# Recognition of TraY by a minibinder

TraY of Escherichia coli is a DNA-binding protein of the relaxosome, the assembly that prepares a plasmid for conjugative transfer. The site considered here offers two exposed strand edges, one rich in acidic residues, and a partly hydrophobic helical surface.

Target sequence: MKRFGTRSATGKMVKLKLPVDVESLLIEASNRSGRSRSFEAVIRLKDHLHRYPKFNRAGNIYGKSLVKYLTMRLDDETNQLLIAAKNRSGWCKTDEAADRVIDHLIKFPDFYNSEIFREADKEEDITFNTL

Starting binder, 65 residues: NNMITTRVRAHFKGKVYKTIIDETELSGRSFIMYDFKGKYFIIIGKSRKEAREKWKKVILQEIKQ

The binder's strand 1 pairs with the target strand around Lys122 to Phe128, and its strand 4 with target Asn60 and Tyr62. Its sheet covers target Leu25 and Ile106, while its helix meets target Tyr62, Ile126 and Phe128.

All structures and binding effects here are computed predictions, not measurements. Each mutant changes the binder and is made from the working design, the best one up to that point.

## The strand edges and the sheet face

With M3E, predicted binding is weaker than for the starting design. Binder Met3 makes backbone hydrogen bonds with target Phe117 and Glu119, whereas the mutant has no reliable pose. Glutamate could make the same bonds, so its charge may be unwelcome beside this acidic stretch.

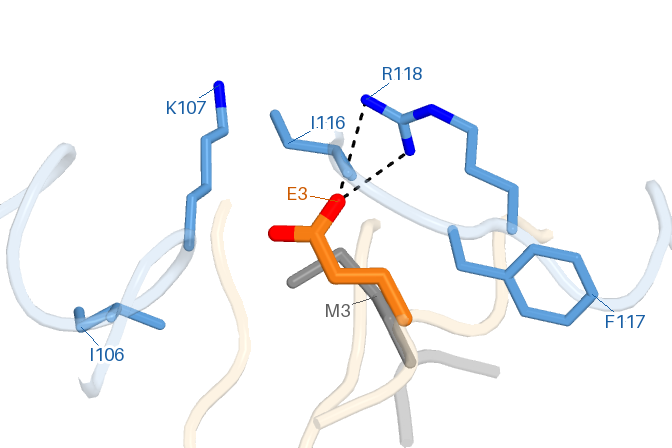
M3E, with the old side chain gray, the new one orange, and target residues including Ile116, Phe117 and Arg118 blue. These views use one predicted model apiece and draw its polar contacts as dashes; only those that persist from model to model count as bonds in the text.

The model suggests that F31Y, I43W and K56V together loosen binding. Beforehand, binder Phe31 rests on target Leu25 and Ile106, binder Ile43 on target Tyr62, and binder Lys56 on target Ile126 and Phe128. An added hydroxyl, a bulky ring or a shortened side chain could each disturb this packing, but the mutant's placement is too uncertain to tell.

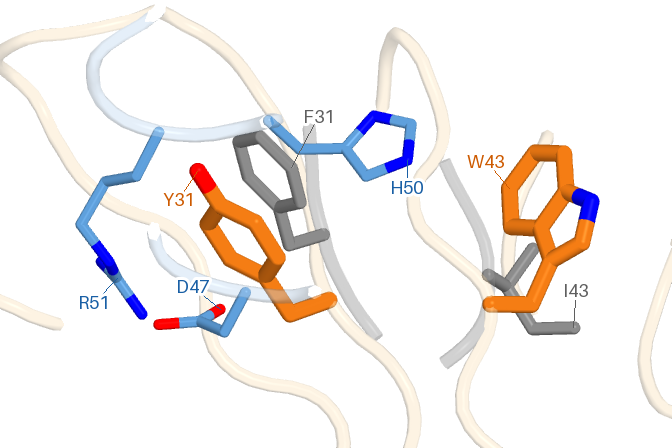
F31Y and I43W, with the old binder overlaid on the new pose, and target Asp47, His50 and Arg51.

On trying R9K with A10L, computed binding drops. Binder Arg9 forms salt bridges with target Glu123 and Asp125, and binder Ala10 lies against target Ile126. No dependable arrangement emerges for the mutant, so shorter reach at position 9 cannot be separated from crowding at 10. The starting design remains the working design.

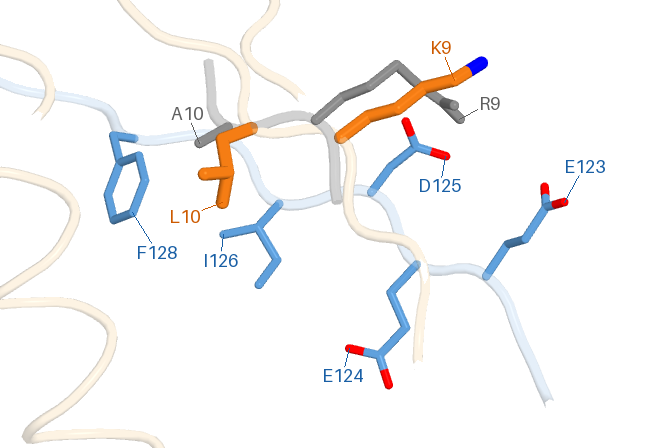
R9K and A10L with target Glu123, Asp125, Ile126 and Phe128.

## The helix and the charged contacts

With T19V and K54L, predicted binding is stronger than for the working design, and both changes are carried forward. In the binder's helix, Lys54 touches target Gly63, while its leucine replacement lies against target Tyr62. Covering an aromatic ring with a hydrophobic side chain plausibly helps. Binder position 19 has no persistent target contact either way, though valine could contribute by supporting its strand.

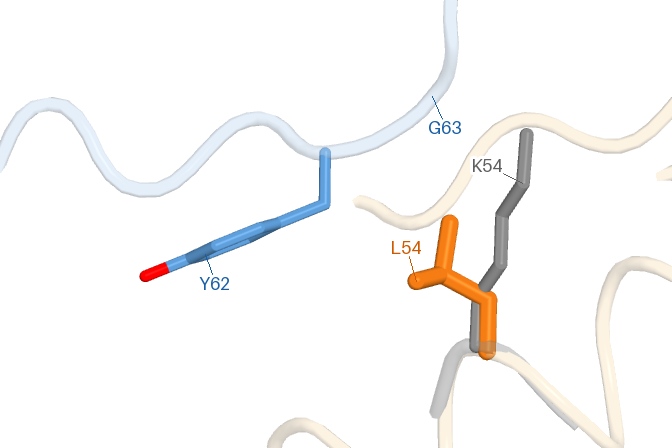
K54L with target Tyr62 and Gly63.

The modeled complex suggests that T6Y with Y40K leaves binding about the same, so neither is kept. Binder Thr6 touches target Lys122, Glu123 and Glu124, of which tyrosine retains only Lys122. Binder Lys40 trades a hydrogen bond to target Asp103 for a salt bridge, but also approaches the like charge of target Lys107. Gains and costs may cancel.

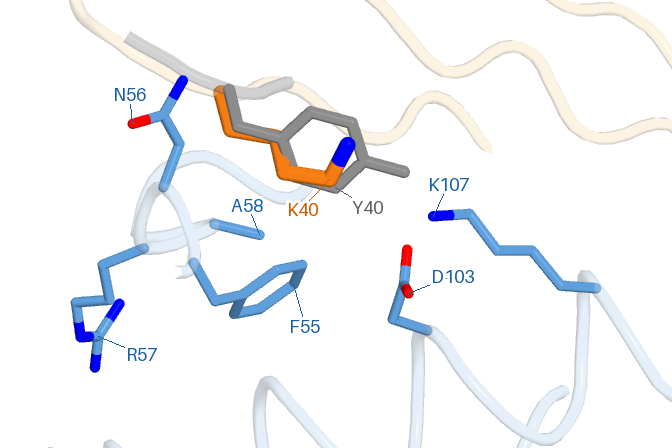
Y40K with target Phe55, Arg57, Asp103 and Lys107.

When R9K and L54S are combined, modeled binding falls, and the pair is set aside. Binder Lys9 keeps the backbone pairing but loses the salt bridges to target Glu123 and Asp125. The small, polar binder Ser54 gives up the packing against target Tyr62. Either loss could be responsible.

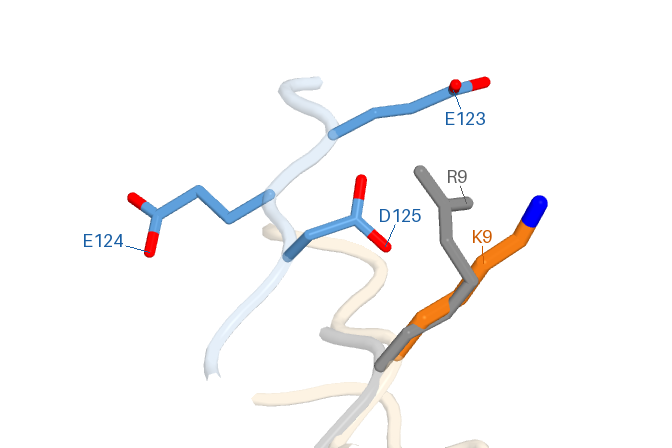
R9K with target Glu123, Glu124 and Asp125.

Predicted binding for T6R is about level with the working design, which keeps its threonine. Binder Arg6 lies against target Lys122 despite their like charges, and binder Thr5 gains a backbone bond to target Ala120. Position 6 seems tolerant, perhaps because the strand pairing depends little on this side chain.

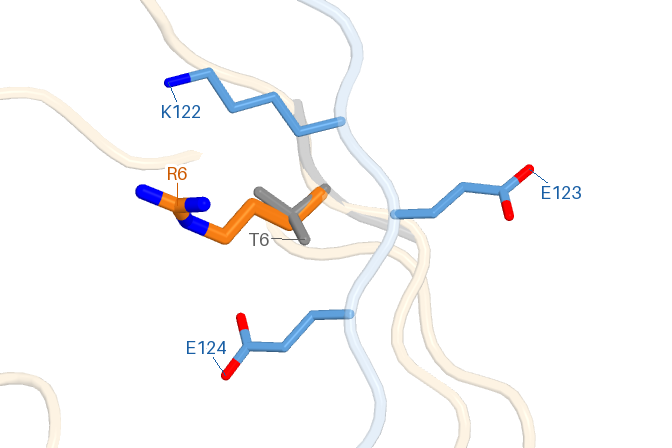
T6R with target Lys122, Glu123 and Glu124.

## Strand 4, the N terminus and the Phe128 patch

The model suggests that I44F greatly loosens binding, so isoleucine stays. Binder Ile44 touches target Asp21 and pairs through its backbone with target Tyr62. With phenylalanine there, the binder cannot be placed with confidence. A compact, beta-branched side chain may be what holds this part of strand 4 in position.

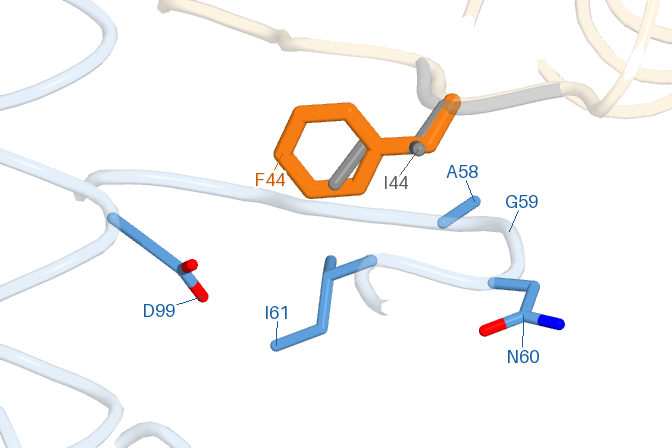
I44F, with the old binder overlaid on the new pose, and target Asn60, Ile61 and Asp99.

On trying N1F with L60F, computed binding drops, and neither is retained. Binder Phe1 still touches target Pro109 and adds a backbone bond to target Phe117. In the helix, binder Phe60 keeps target Phe128 and reaches target Thr130. Some packing against target Ala58 and Asp103 is lost elsewhere, but the contacts do not clearly explain the decline.

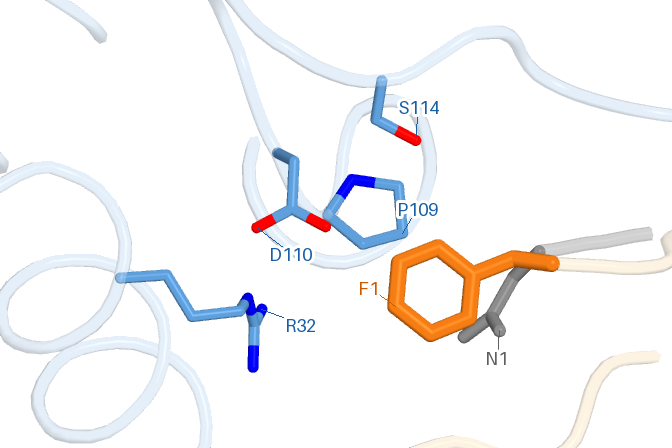
N1F with target Arg32, Pro109, Asp110 and Ser114.

For K56L, predicted binding roughly matches the working design, and lysine stays. Either residue at this binder helix position lies against target Phe128, which suggests that lysine's hydrocarbon stem already supplies the useful surface.

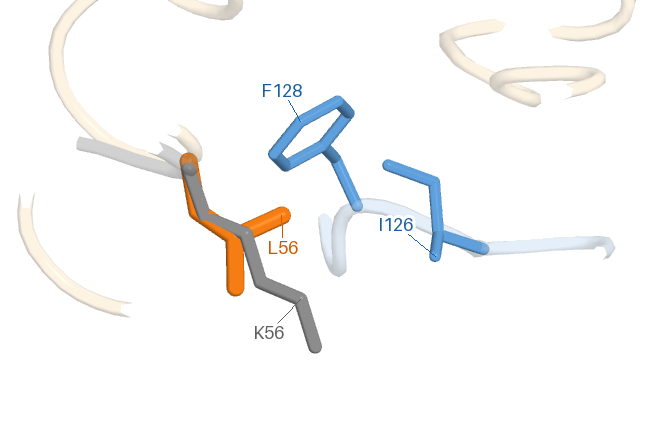
K56L with target Ile126 and Phe128.

## Strands 1 and 3

The modeled complex suggests that V8I, K13E and S30T together tighten binding, and all three join the working design. Binder Ile8 meets target Ile126 as valine does, with a larger hydrophobic side chain. Binder Glu13 touches target Thr130, where lysine has no lasting partner. Binder position 30 stays out of steady contact, although threonine generally favors strands. No single change can be given the credit.

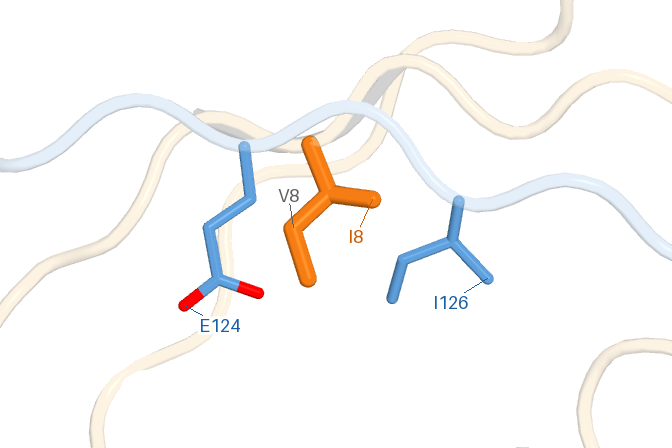
V8I with target Glu124 and Ile126.

When M3Y and M33L are combined, modeled binding falls, so both methionines stay. Binder Tyr3 adds hydrogen bonds to the backbone of target Ile106 and Lys107, and binder Leu33 preserves the packing against target Ile106. Binder Ile8, however, loses target Ile126. That may matter, but the largely expanded contacts give no clear explanation.

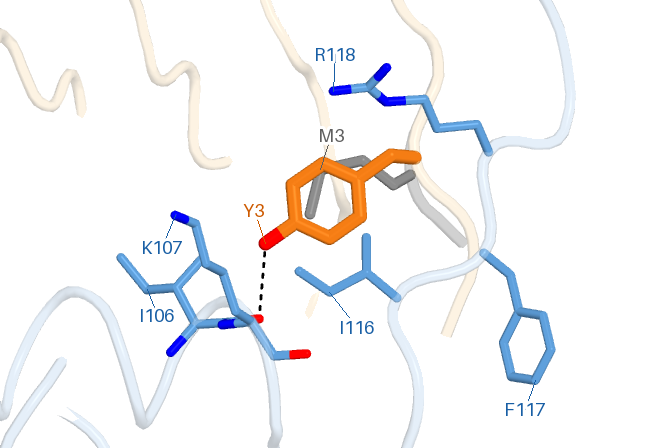
M3Y with target Ile106, Lys107, Ile116 and Arg118.

## Strand 4 beside target Asp103 and Tyr62

With Y40R, predicted binding is stronger than for the working design, and the change is carried forward. Binder Arg40 keeps the contact with target Phe55, turns the hydrogen bond to target Asp103 into a salt bridge, and pairs backbone to backbone with target Asn60. Lysine also reaches that aspartate, without a net gain alongside T6Y, so arginine's geometry may matter as well as its charge.

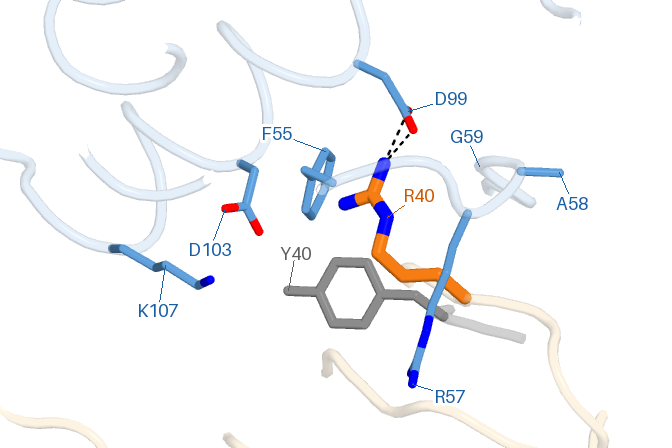
Y40R with target Phe55, Arg57, Asp103 and Lys107.

The modeled complex suggests that N2H with I44F loosens binding greatly, and both are discarded. Binder His2 gains a contact with target Phe117. Binder Phe44 keeps its backbone pairing and spreads onto target Tyr62, Gly63 and Ser65, while binder Leu26 and Met33 lose target Ile106 and Lys107, respectively. Given its effect alone, I44F is the likely cause, perhaps by shifting the sheet.

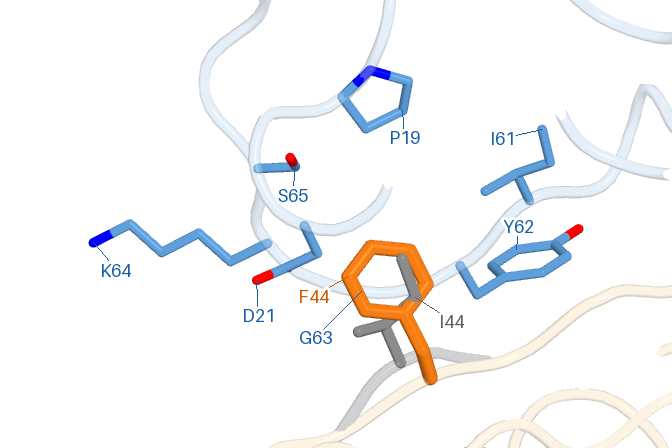
I44F with target Asp21, Ile61, Tyr62, Gly63 and Ser65.

On trying T6K, R40N and I44N, computed binding drops steeply, with no trustworthy pose, and none is kept. Binder Lys6 brings positive charge to a position beside target Lys122. Binder Asn40 cannot form the salt bridge to target Asp103, and binder Asn44 is polar where isoleucine meets target Ile61. The earlier tolerance at position 6 points toward the strand 4 changes.

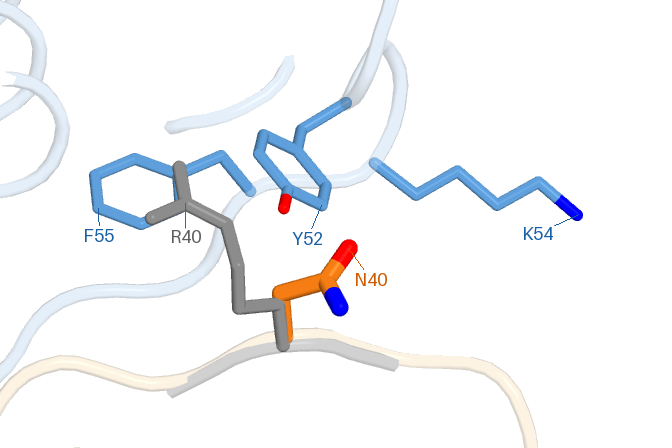
R40N, with the old binder overlaid on the new pose, and target Tyr52, Lys54 and Phe55.

With R40Y and I44K, predicted binding is far weaker than for the working design, which stands. The mutant's placement is uncertain. Binder Tyr40 gives up the salt bridge to target Asp103 but is accommodated in earlier designs. Suspicion therefore falls mainly on binder Lys44, a flexible, charged substitute for the isoleucine against target Ile61.

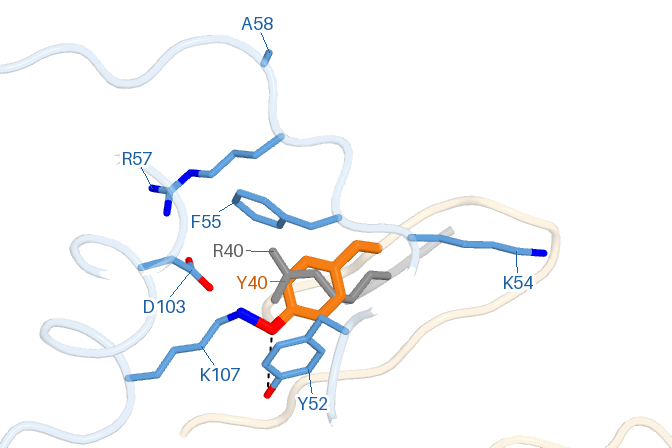
R40Y with target Phe55, Arg57, Asp103 and Lys107.

The modeled complex suggests that R9K with R40Y leaves binding about the same, and the pair is not adopted. Binder Lys9 keeps its backbone bonds without the salt bridges to target Glu123 and Asp125, and binder Tyr40 returns to hydrogen bonding with target Asp103. New bonds from binder Asn1 and Asn2 to target Lys107, Phe117 and Glu119 may compensate. Neither arginine appears indispensable.

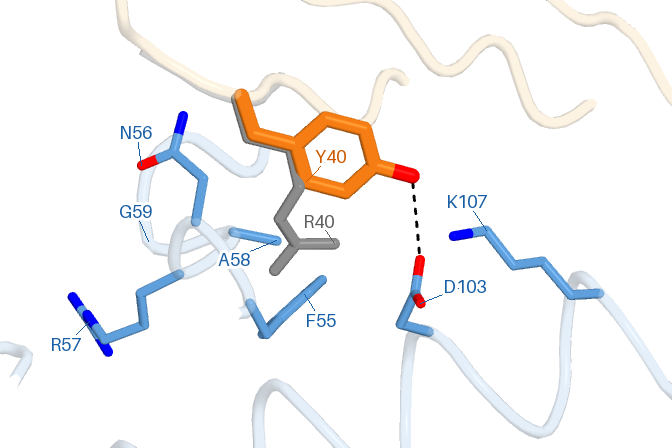
R40Y with target Phe55, Asn56, Ala58 and Asp103.

## What TraY asks of a binder

The best design overall carries V8I, K13E, T19V, S30T, Y40R and K54L. It is predicted to bind far better than the start, with moderate confidence in the modeled interface.

Final sequence: NNMITTRIRAHFEGKVYKVIIDETELSGRTFIMYDFKGKRFIIIGKSRKEARELWKKVILQEIKQ

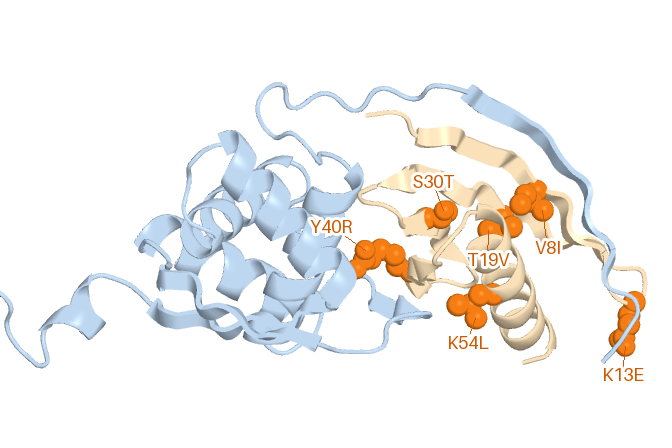
The final complex, with the target pale blue, the binder pale orange, and side chains that differ from the start as orange spheres.

The predictions favor backbone pairing along both target strand edges, through binder positions 5, 7, 9 and 11 on one side and 40, 42 and 44 on the other. They also favor hydrophobic cover around that framework. Binder Leu26 and Phe31 meet target Leu25 and Ile106, binder Leu54 and Val58 meet target Tyr62, and binder Ile8 and Trp55 meet target Ile126. Binder Phe12, Ile59 and Leu60 gather around target Phe128.

Arginine is the preferred residue at binder position 40, facing target Asp103. Binder Arg7, Arg9 and Arg52 complement the acidic target strand, though their individual worth is not isolated. Binder positions 6 and 56 allow some variation.

The predictions disfavor glutamate at binder position 3, and they give no support to adding aromatic bulk simply to gain contacts. Above all, they favor keeping a compact, hydrophobic isoleucine at binder position 44, since every mutant that replaces it is predicted to bind far more weakly.